The starting design was a 90-residue minibinder that laid its second and third helices against a DUF1330 domain-containing protein from a Solirubrobacterales bacterium.

Target sequence: MPVIDPTPEQFKALVESDDESPIVMVNLIRFKDQATGIDEGMTGAEAYATYGRNIAPYLSEVGGEVLISTNTVESVIGPEEAEWDAVLLVRYPSRKAFVAMITNPGYQKEHEHRAAGVEEARLILSGLAFGGSA

Starting binder sequence: MSDDDELERRLEEAKERLRRRVREWMKENPDIKPYTIVVYAFAVAIELGEEFDFPPDKRKEAKSRLLDAALEAFKELMKERRRRRRRRRR

Co-folded model of the target and the binder:
């Protein structure tokens, strides 16, 4: 079964953490060919773009920032067909900041566009080990 | 009353309010998908954890137990919603 959302247990672990250090969320995303749900009639990529535009204020409100947004072109190591369509690195001041965005009802409404456009996803929480100034 | 007894009493009150608030929100939003319900349940747990202002040496335990209660409430209330939907279809 495709995975696009955290399990309740994974989300609980984020909320429970006492770690207040900055995080980078590494997003690996494969789009649907055709969006479903509220975005039926557009491509998965177009639905995801709508999600990205619409959640920008919520991301900004919690101090989050898209550091890098890419589209994959081809596989160089791994399966010959690329497994993911996009890779995004998003920085948050803390896990608490990320949770605050997710639990915002306005964000949750816009999350429907993500669900409409995404076939498979991974979200990998990374600590900011070193980015030049750490 | 011991610190452990007081913790249990306050947690039971918070859990009861959590379940009630999630149930009421689900009634107001009958077609909300499960992911959004679990997010709301955890949001309520976070809010109640702060509202009850548990003692500092008990905050981690209280937070964890409220989050567990949110997960349990989500599972229980989803079962109740499925039963109601089957009855309405009949």
């Amino acid at each position: 079964m495709p995975v696009i959302d955290p399990t309740p247990e994974q989300f609980k672990a984020l909320v429970e953490s006492d770690d207040e250090s900055p995080i980078v969320m590494v997003n690996l995303i494969r789009f649907k060919d055709q969006a479903t749900g509220i975005d039926e009639g557009m491509t998965g990529a177009e639905a995801y773009a709508t999600y990205g535009r619409n959640i920008a204020p919520y991301l900004s409100e919690v101090g989050g920032e898209v550091l890098i947004s890419t589209n994959t072109v081809e596989s160089v190591i791994g399966p010959e067909e690329a497994e993911w369509d996009a890779v995004l690195l998003v920085r948050y001041p803390s896990r608490k900041a990320f949770v605050a965005m997710i639990t915002n009802p306005g964000y949750q409404k816009e999350h429907e566009h993500r669900a409409a456009g995404v076939e498979e996803a991974r979200l990998i929480l990374s600590g900011l080990a070193f980015g030049g100034s750490a | 009353m011991s610190d452990d007894d007081e913790l249990e009493r306050r947690l039971e009150e918070a859990k009861e309010r959590l379940r009630r608030r999630v149930r009421e929100w689900m009634k107001e939003n009958p077609d909300i998908k499960p992911y959004t319900i679990v997010v709301y349940a955890f949001a309520v747990a976070i809010e109640l954890g702060e509202e009850f202002d548990f003692p500092p040496d008990k905050r981690k335990e209280a937070k964890s137990r409220l989050l567990d209660a949110a997960l349990e409430a989500f599972k229980e209330l989803m079962k109740e919603r499925r039963r109601r939907r089957r009855r309405r279809r009949r």

The binder's second helix bridged two parts of the target, one running from Asp5 to Val15 and the other from Ile102 to His111. Its third helix followed the target's Pro8, Lys12, Val15 and Glu16. All structures and binding effects described here were computed, not measured. Each step changed the binder alone and was compared with the reference, the best design up to that point.

The first step put glutamate in place of Ala43, which rested on the target's Thr103, and phenylalanine in place of Asp68, which formed a salt bridge with its Lys12. The variant was predicted to be strongly affinity-reducing. No reliable bound structure emerged. Crowding near Thr103 or loss of the charge pair could have been responsible.

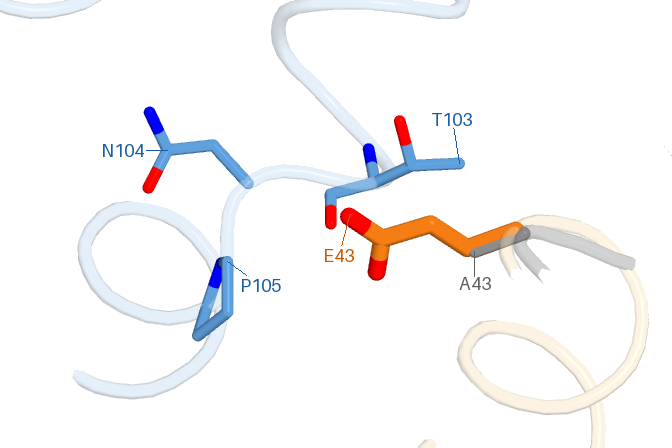
Glutamate in place of Ala43, overlaid on the earlier design's pose near Thr103, Asn104 and Pro105, with the old side chain gray, the new one orange and target residues blue. The close-ups each come from a single predicted structure, whose polar contacts are dashed; only those that persist from model to model count as bonds in the text.

Next came arginine in place of Tyr35, aspartate in place of Val39 and histidine in place of Ala43. The old residues touched the target's Asp5, Pro6 and His111; Ile102, Thr103 and Gln108; and Thr103, respectively. Predicted binding got much worse, and the binder found no convincing placement. Burying charges on a largely nonpolar patch was probably costly.

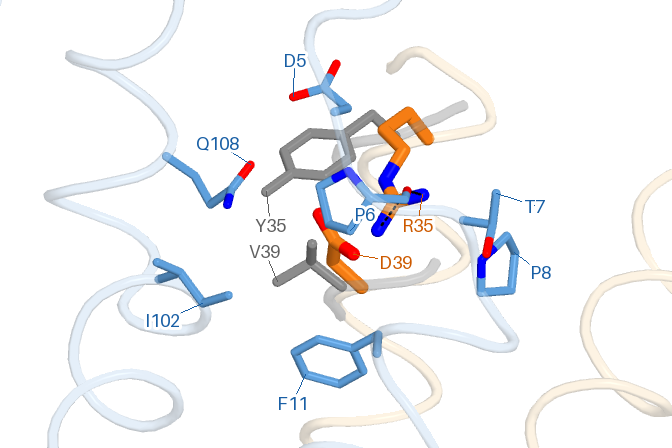
Arginine in place of Tyr35 and aspartate in place of Val39, near the target's Asp5, Pro6, Ile102 and Gln108.

Alanine in place of Val39 was combined with threonine in place of Ile46 and glutamate in place of Leu71, the latter two sites having contacted the target's Val15 and Pro8. The computed verdict was detrimental. Ala39 reached only the target's Phe11, and Thr46 hardly met Val15. Glu71 paired with the target's Lys12 but sat near its like-charged Glu9. New charge pairing apparently could not repay the lost packing.

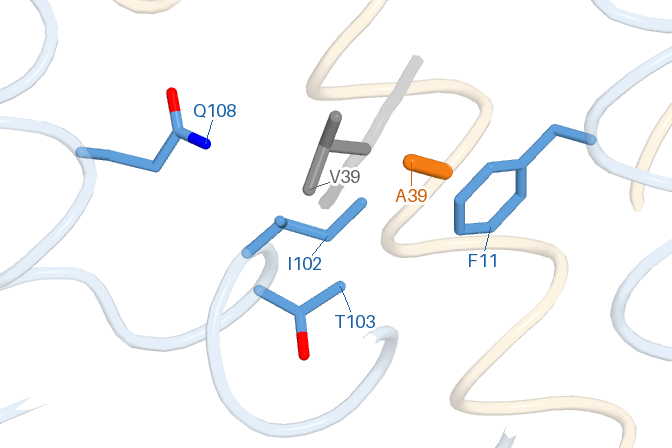
Alanine in place of Val39, near the target's Phe11, Ile102, Thr103 and Gln108.

Lysine in place of Phe42 removed a ring that lay against the target's Pro8, Phe11 and Lys12. Predicted affinity fell sharply, and no dependable complex was modelled. A positive charge presumably suited neither the hydrophobic surroundings nor the neighboring lysine.

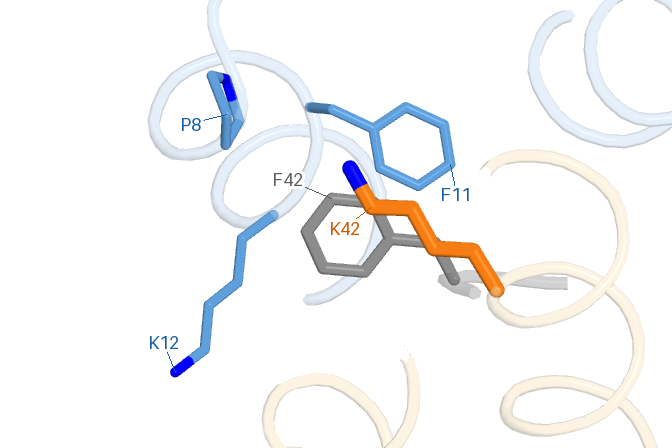
Lysine in place of Phe42, near the target's Pro8, Phe11 and Lys12.

Proline in place of Lys63 came with alanine in place of Ser64. The lysine had touched the target's Val15 and Glu16 and hydrogen-bonded to the Val15 backbone, while the serine bonded to Glu16. Together the changes severely compromised expected affinity. The binding mode became uncertain, perhaps because proline distorted the helix while both hydrogen bonds were removed.

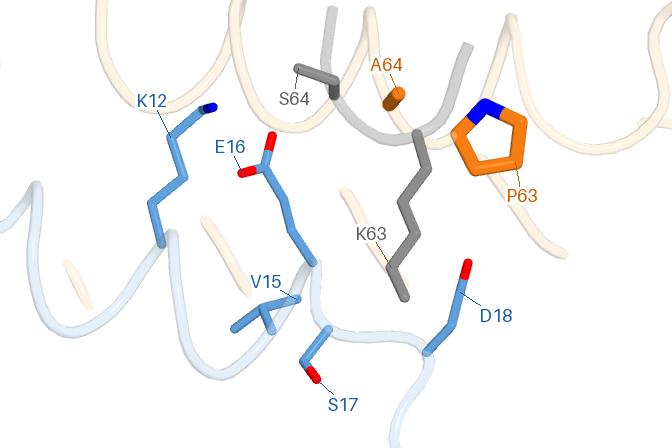
Proline in place of Lys63 and alanine in place of Ser64, near the target's Val15 and Glu16.

Tyrosine in place of Phe42 and methionine in place of Leu71 altered two residues flanking the target's Pro8. The pair was classed as affinity-reducing in the prediction. Both still touched Pro8, but Tyr42 lacked the contact with Lys12, and the binder's Val39 and Lys63 also lost contacts. Even these conservative changes seemed to shift the fit.

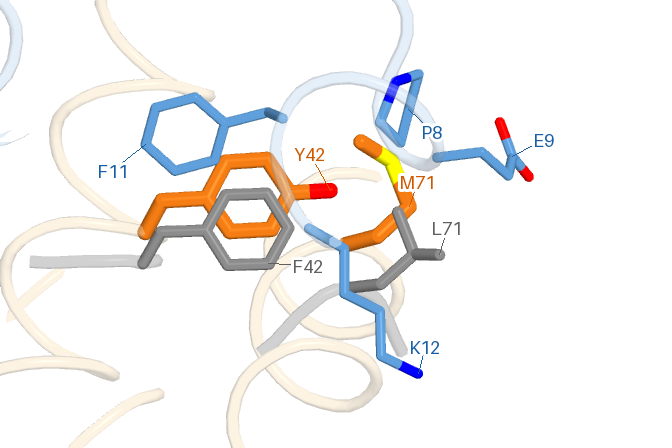
Tyrosine in place of Phe42 and methionine in place of Leu71, near the target's Pro8, Phe11 and Lys12.

The following step used arginine in place of Lys60, which only grazed the target's Asp18, and alanine in place of Leu67, which lay across its Lys12, Val15 and Glu16. Modelled binding got better, and this became the reference. Arg60 formed a salt bridge with Asp18, while Ala67 retained only the Lys12 contact. The binder's Phe42 moved from Pro8 to Val15, its Leu71 reached Lys12, and its Phe74 met Pro8. The new charge pair, a closer seating of the helix, or both may have helped.

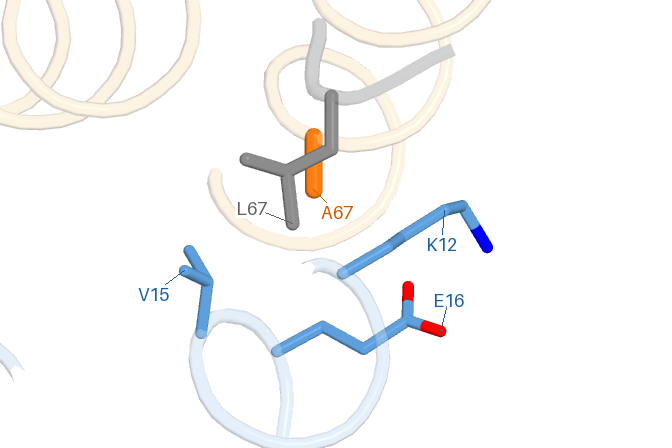
Alanine in place of Leu67, near the target's Lys12, Val15 and Glu16.

Phenylalanine was then tried in place of Leu71, which now touched the target's Pro8 and Lys12. The prediction judged it highly detrimental and gave no trustworthy pose. The rigid ring was probably too bulky for the space that leucine filled.

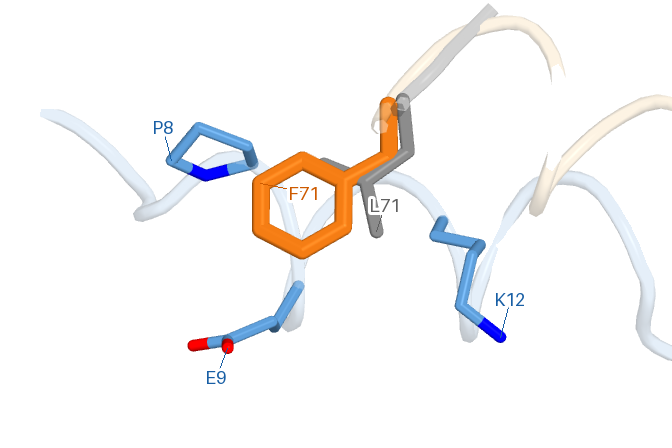
Phenylalanine in place of Leu71, near the target's Pro8, Glu9 and Lys12.

With methionine in place of Val38, whose only partner was the target's Pro8, predicted affinity rose, and the change was carried forward. Met38 kept Pro8 and added Phe11, while the binder's Leu71 gained the target's Glu9. The longer, flexible side chain likely filled hydrophobic space beyond valine's reach.

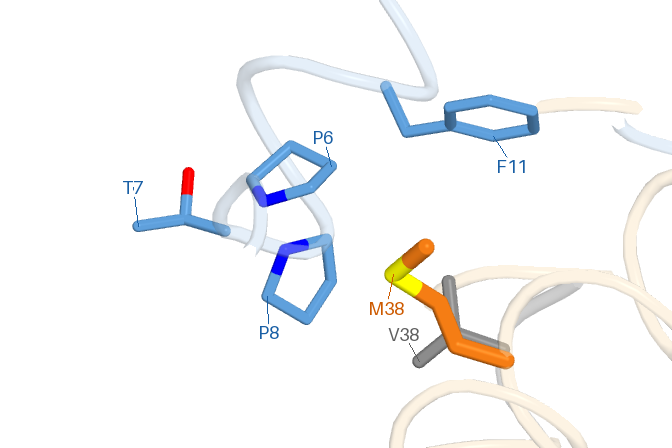
Methionine in place of Val38, near the target's Pro8 and Phe11.

Three changes followed: lysine in place of Thr36, glycine in place of Asp53 and tyrosine in place of Lys75. Thr36 had hydrogen-bonded to the target's Gln108, Asp53 lay in a loop without a steady partner, and Lys75 paired with the target's Glu9. Expected affinity improved, so all three entered the reference. Lys36 bonded to the side chain and backbone of Gln108 and formed a salt bridge with Glu112. Tyr75 covered Pro8 and Glu9 and hydrogen-bonded to the latter, while Gly53 made no lasting contact. The binder's Tyr35 also engaged Gln108. This richer polar network plausibly helped, though no single change could be credited.

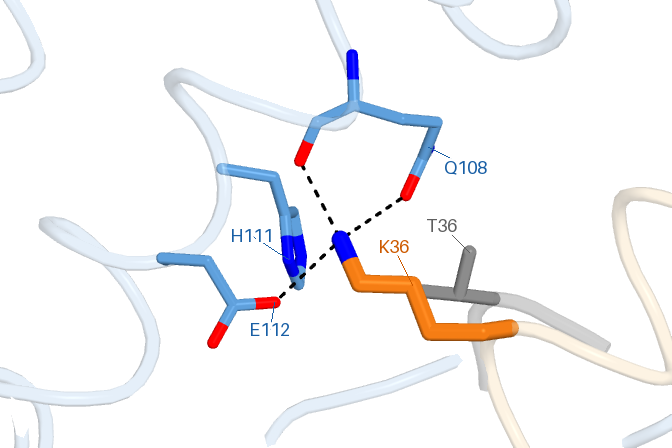
Lysine in place of Thr36, near the target's Gln108, His111 and Glu112.

Leucine was placed at two sites, in place of Tyr35, which touched the target's Asp5, Pro6, Gln108 and His111, and in place of Ala67, which touched its Lys12. The predicted effect was affinity-reducing. Leu35 kept only Asp5. Leu67 regained Val15 and Glu16, but the binder's Phe42 lost Val15. Losing the tyrosine's broad ring and hydrogen bond may have outweighed the restored contacts.

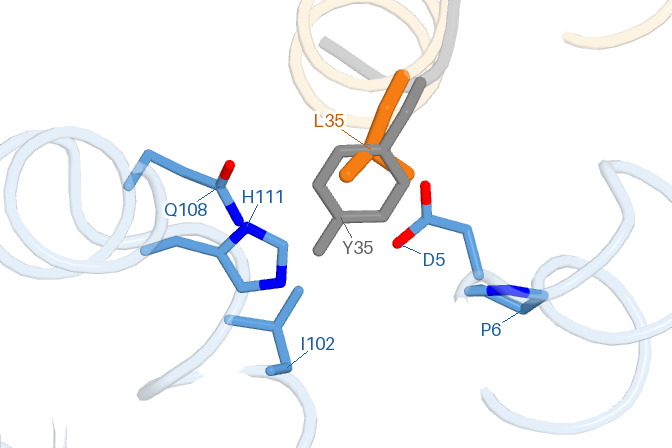
Leucine in place of Tyr35, near the target's Asp5, Pro6, Gln108 and His111.

Asparagine in place of Tyr35, glutamine in place of Val39 and methionine in place of Phe42 altered the residues spanning the target's Pro6, Ile102 and Phe11. Here computed binding got far worse. Asn35 held only Asp5, Gln39 met only Phe11, and Met42 kept Lys12 and Val15 but lost Phe11. The binder's Lys36 also lost its salt bridge. The second helix had apparently given up much of its hold on the target's Ile102 side.

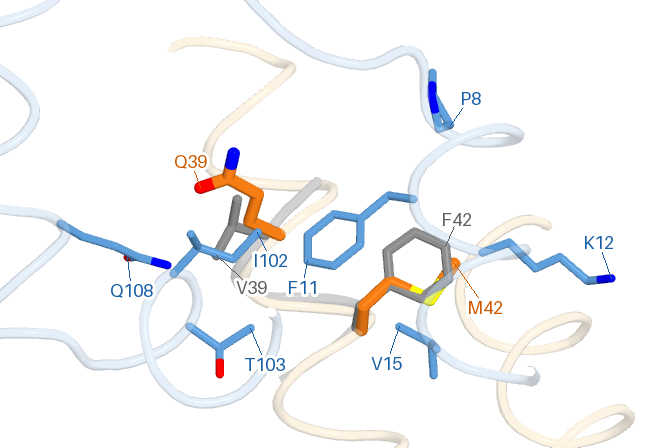
Methionine in place of Phe42 and glutamine in place of Val39, near the target's Phe11, Val15, Ile102 and Gln108.

Tryptophan in place of Lys33, a loop residue with no regular partner, accompanied tyrosine in place of Val39, which sat on the target's Ile102, Thr103 and Gln108. The modelled verdict was detrimental. Trp33 found no steady contact. Tyr39 left Thr103 and reached Asp5, Pro6 and Phe11, but the binder's Tyr35 lost Pro6 and Gln108. The two rings seemed to compete for space.

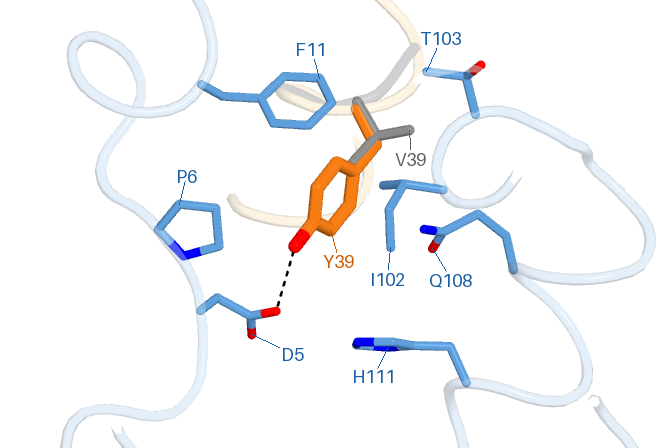
Tyrosine in place of Val39, near the target's Asp5, Pro6, Phe11, Ile102 and Gln108.

Tyrosine in place of Lys63 removed a side chain that by now touched the target's Glu16, bonded to its Ser17 backbone and paired with its Asp18. Predicted affinity fell. The tyrosine made no persistent contact, suggesting that this acidic edge favored a flexible, positive partner.

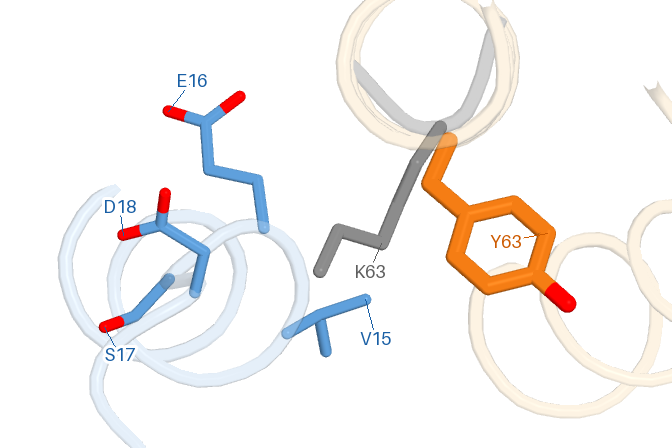
Tyrosine in place of Lys63, near the target's Glu16, Ser17 and Asp18.

Another step combined glutamate in place of the unengaged Lys33, proline in place of Ala43, beside the target's Thr103, and threonine in place of Leu71, on its Pro8, Glu9 and Lys12. Expected affinity was badly compromised, and the complex could not be modelled with confidence. A proline within the helix and reduced packing at position 71 were both plausible causes.

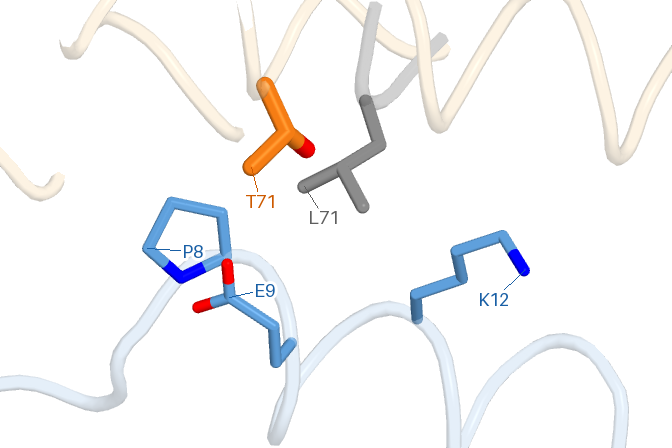
Threonine in place of Leu71, near the target's Pro8, Glu9 and Lys12.

Serine in place of Lys36 and asparagine in place of Lys63 removed the partners of the target's Glu112 and Asp18. This variant was predicted to be affinity-reducing. Ser36 merely brushed Gln108, and Asn63 had no stable contact. Short, neutral side chains apparently lacked the necessary reach and charge.

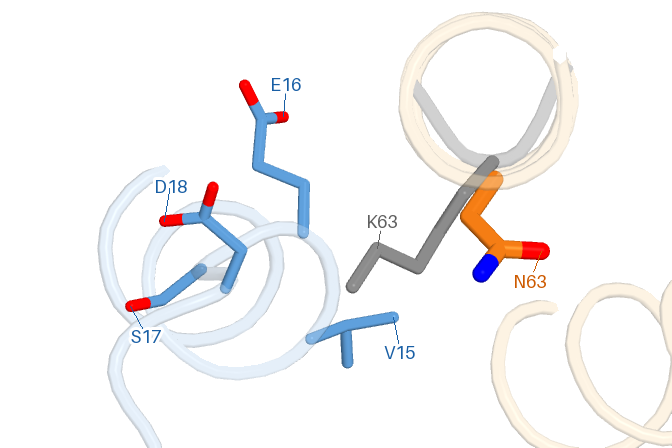
Asparagine in place of Lys63, near the target's Glu16, Ser17 and Asp18.

Lysine in place of Ser64, which bonded to the target's Glu16, was paired with threonine in place of Tyr75, which covered its Pro8 and Glu9. Modelled binding stayed about where it was, and the reference was kept. Lys64 formed a salt bridge with Asp18, while Thr75 lost touch with the target. Either gain and loss cancelled, or neither position mattered much.

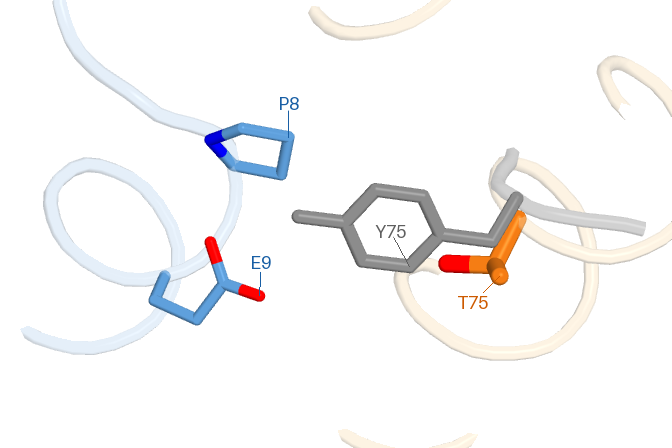
Threonine in place of Tyr75, near the target's Pro8 and Glu9.

Glycine in place of Phe42 took away the ring lying against the target's Phe11, Lys12 and Val15. The computed result was detrimental. Gly42 scarcely met Phe11, probably leaving a cavity and a less stable helix.

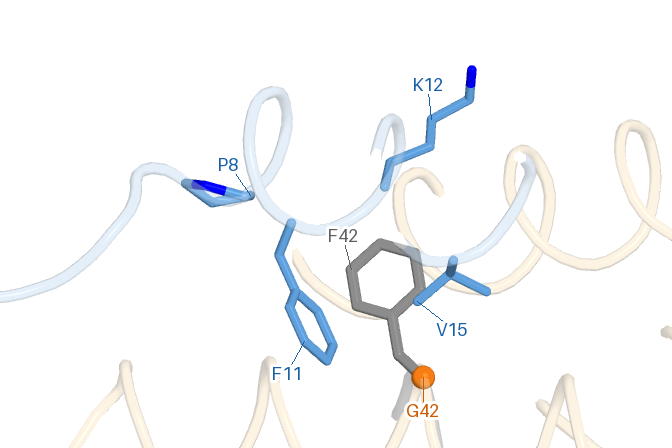
Glycine in place of Phe42, near the target's Phe11, Lys12 and Val15.

The best design overall carried Lys36, Met38, Gly53, Arg60, Ala67 and Tyr75. It was predicted to bind far better than the start, with a confidently modelled interface.

Final binder sequence: MSDDDELERRLEEAKERLRRRVREWMKENPDIKPYKIMVYAFAVAIELGEEFGFPPDKRREAKSRLADAALEAFYELMKERRRRRRRRRR

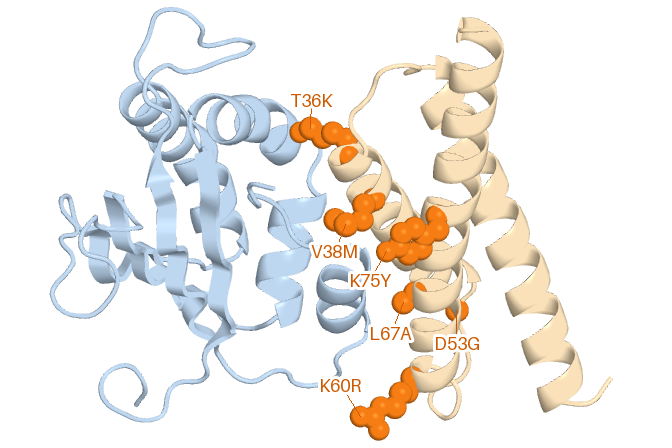
The whole final complex, with the target pale blue, the binder pale orange and side chains that differ from the start as orange spheres.

Against this target, the predictions favored a closely fitted hydrophobic center. Binder positions 38 and 42 covered the target's Pro8, Phe11 and Val15 best as methionine and phenylalanine, with leucine at 71 alongside Pro8 and Lys12. Toward the target's Ile102 and Gln108, the better designs kept tyrosine at 35, a compact valine at 39 and a small alanine at 43, although these were tested only in combinations.

At the edges, the predictions favored long, positive side chains: the binder's Lys36 facing the target's Glu112, and its Arg60 and Lys63 facing Asp18. The evidence was weaker for Ala67 and Tyr75. The changes to avoid were charges in the hydrophobic center, prolines within the contacting helices, extra bulk at 39 or 71, and loss of the ring at 42 or the lysine at 63.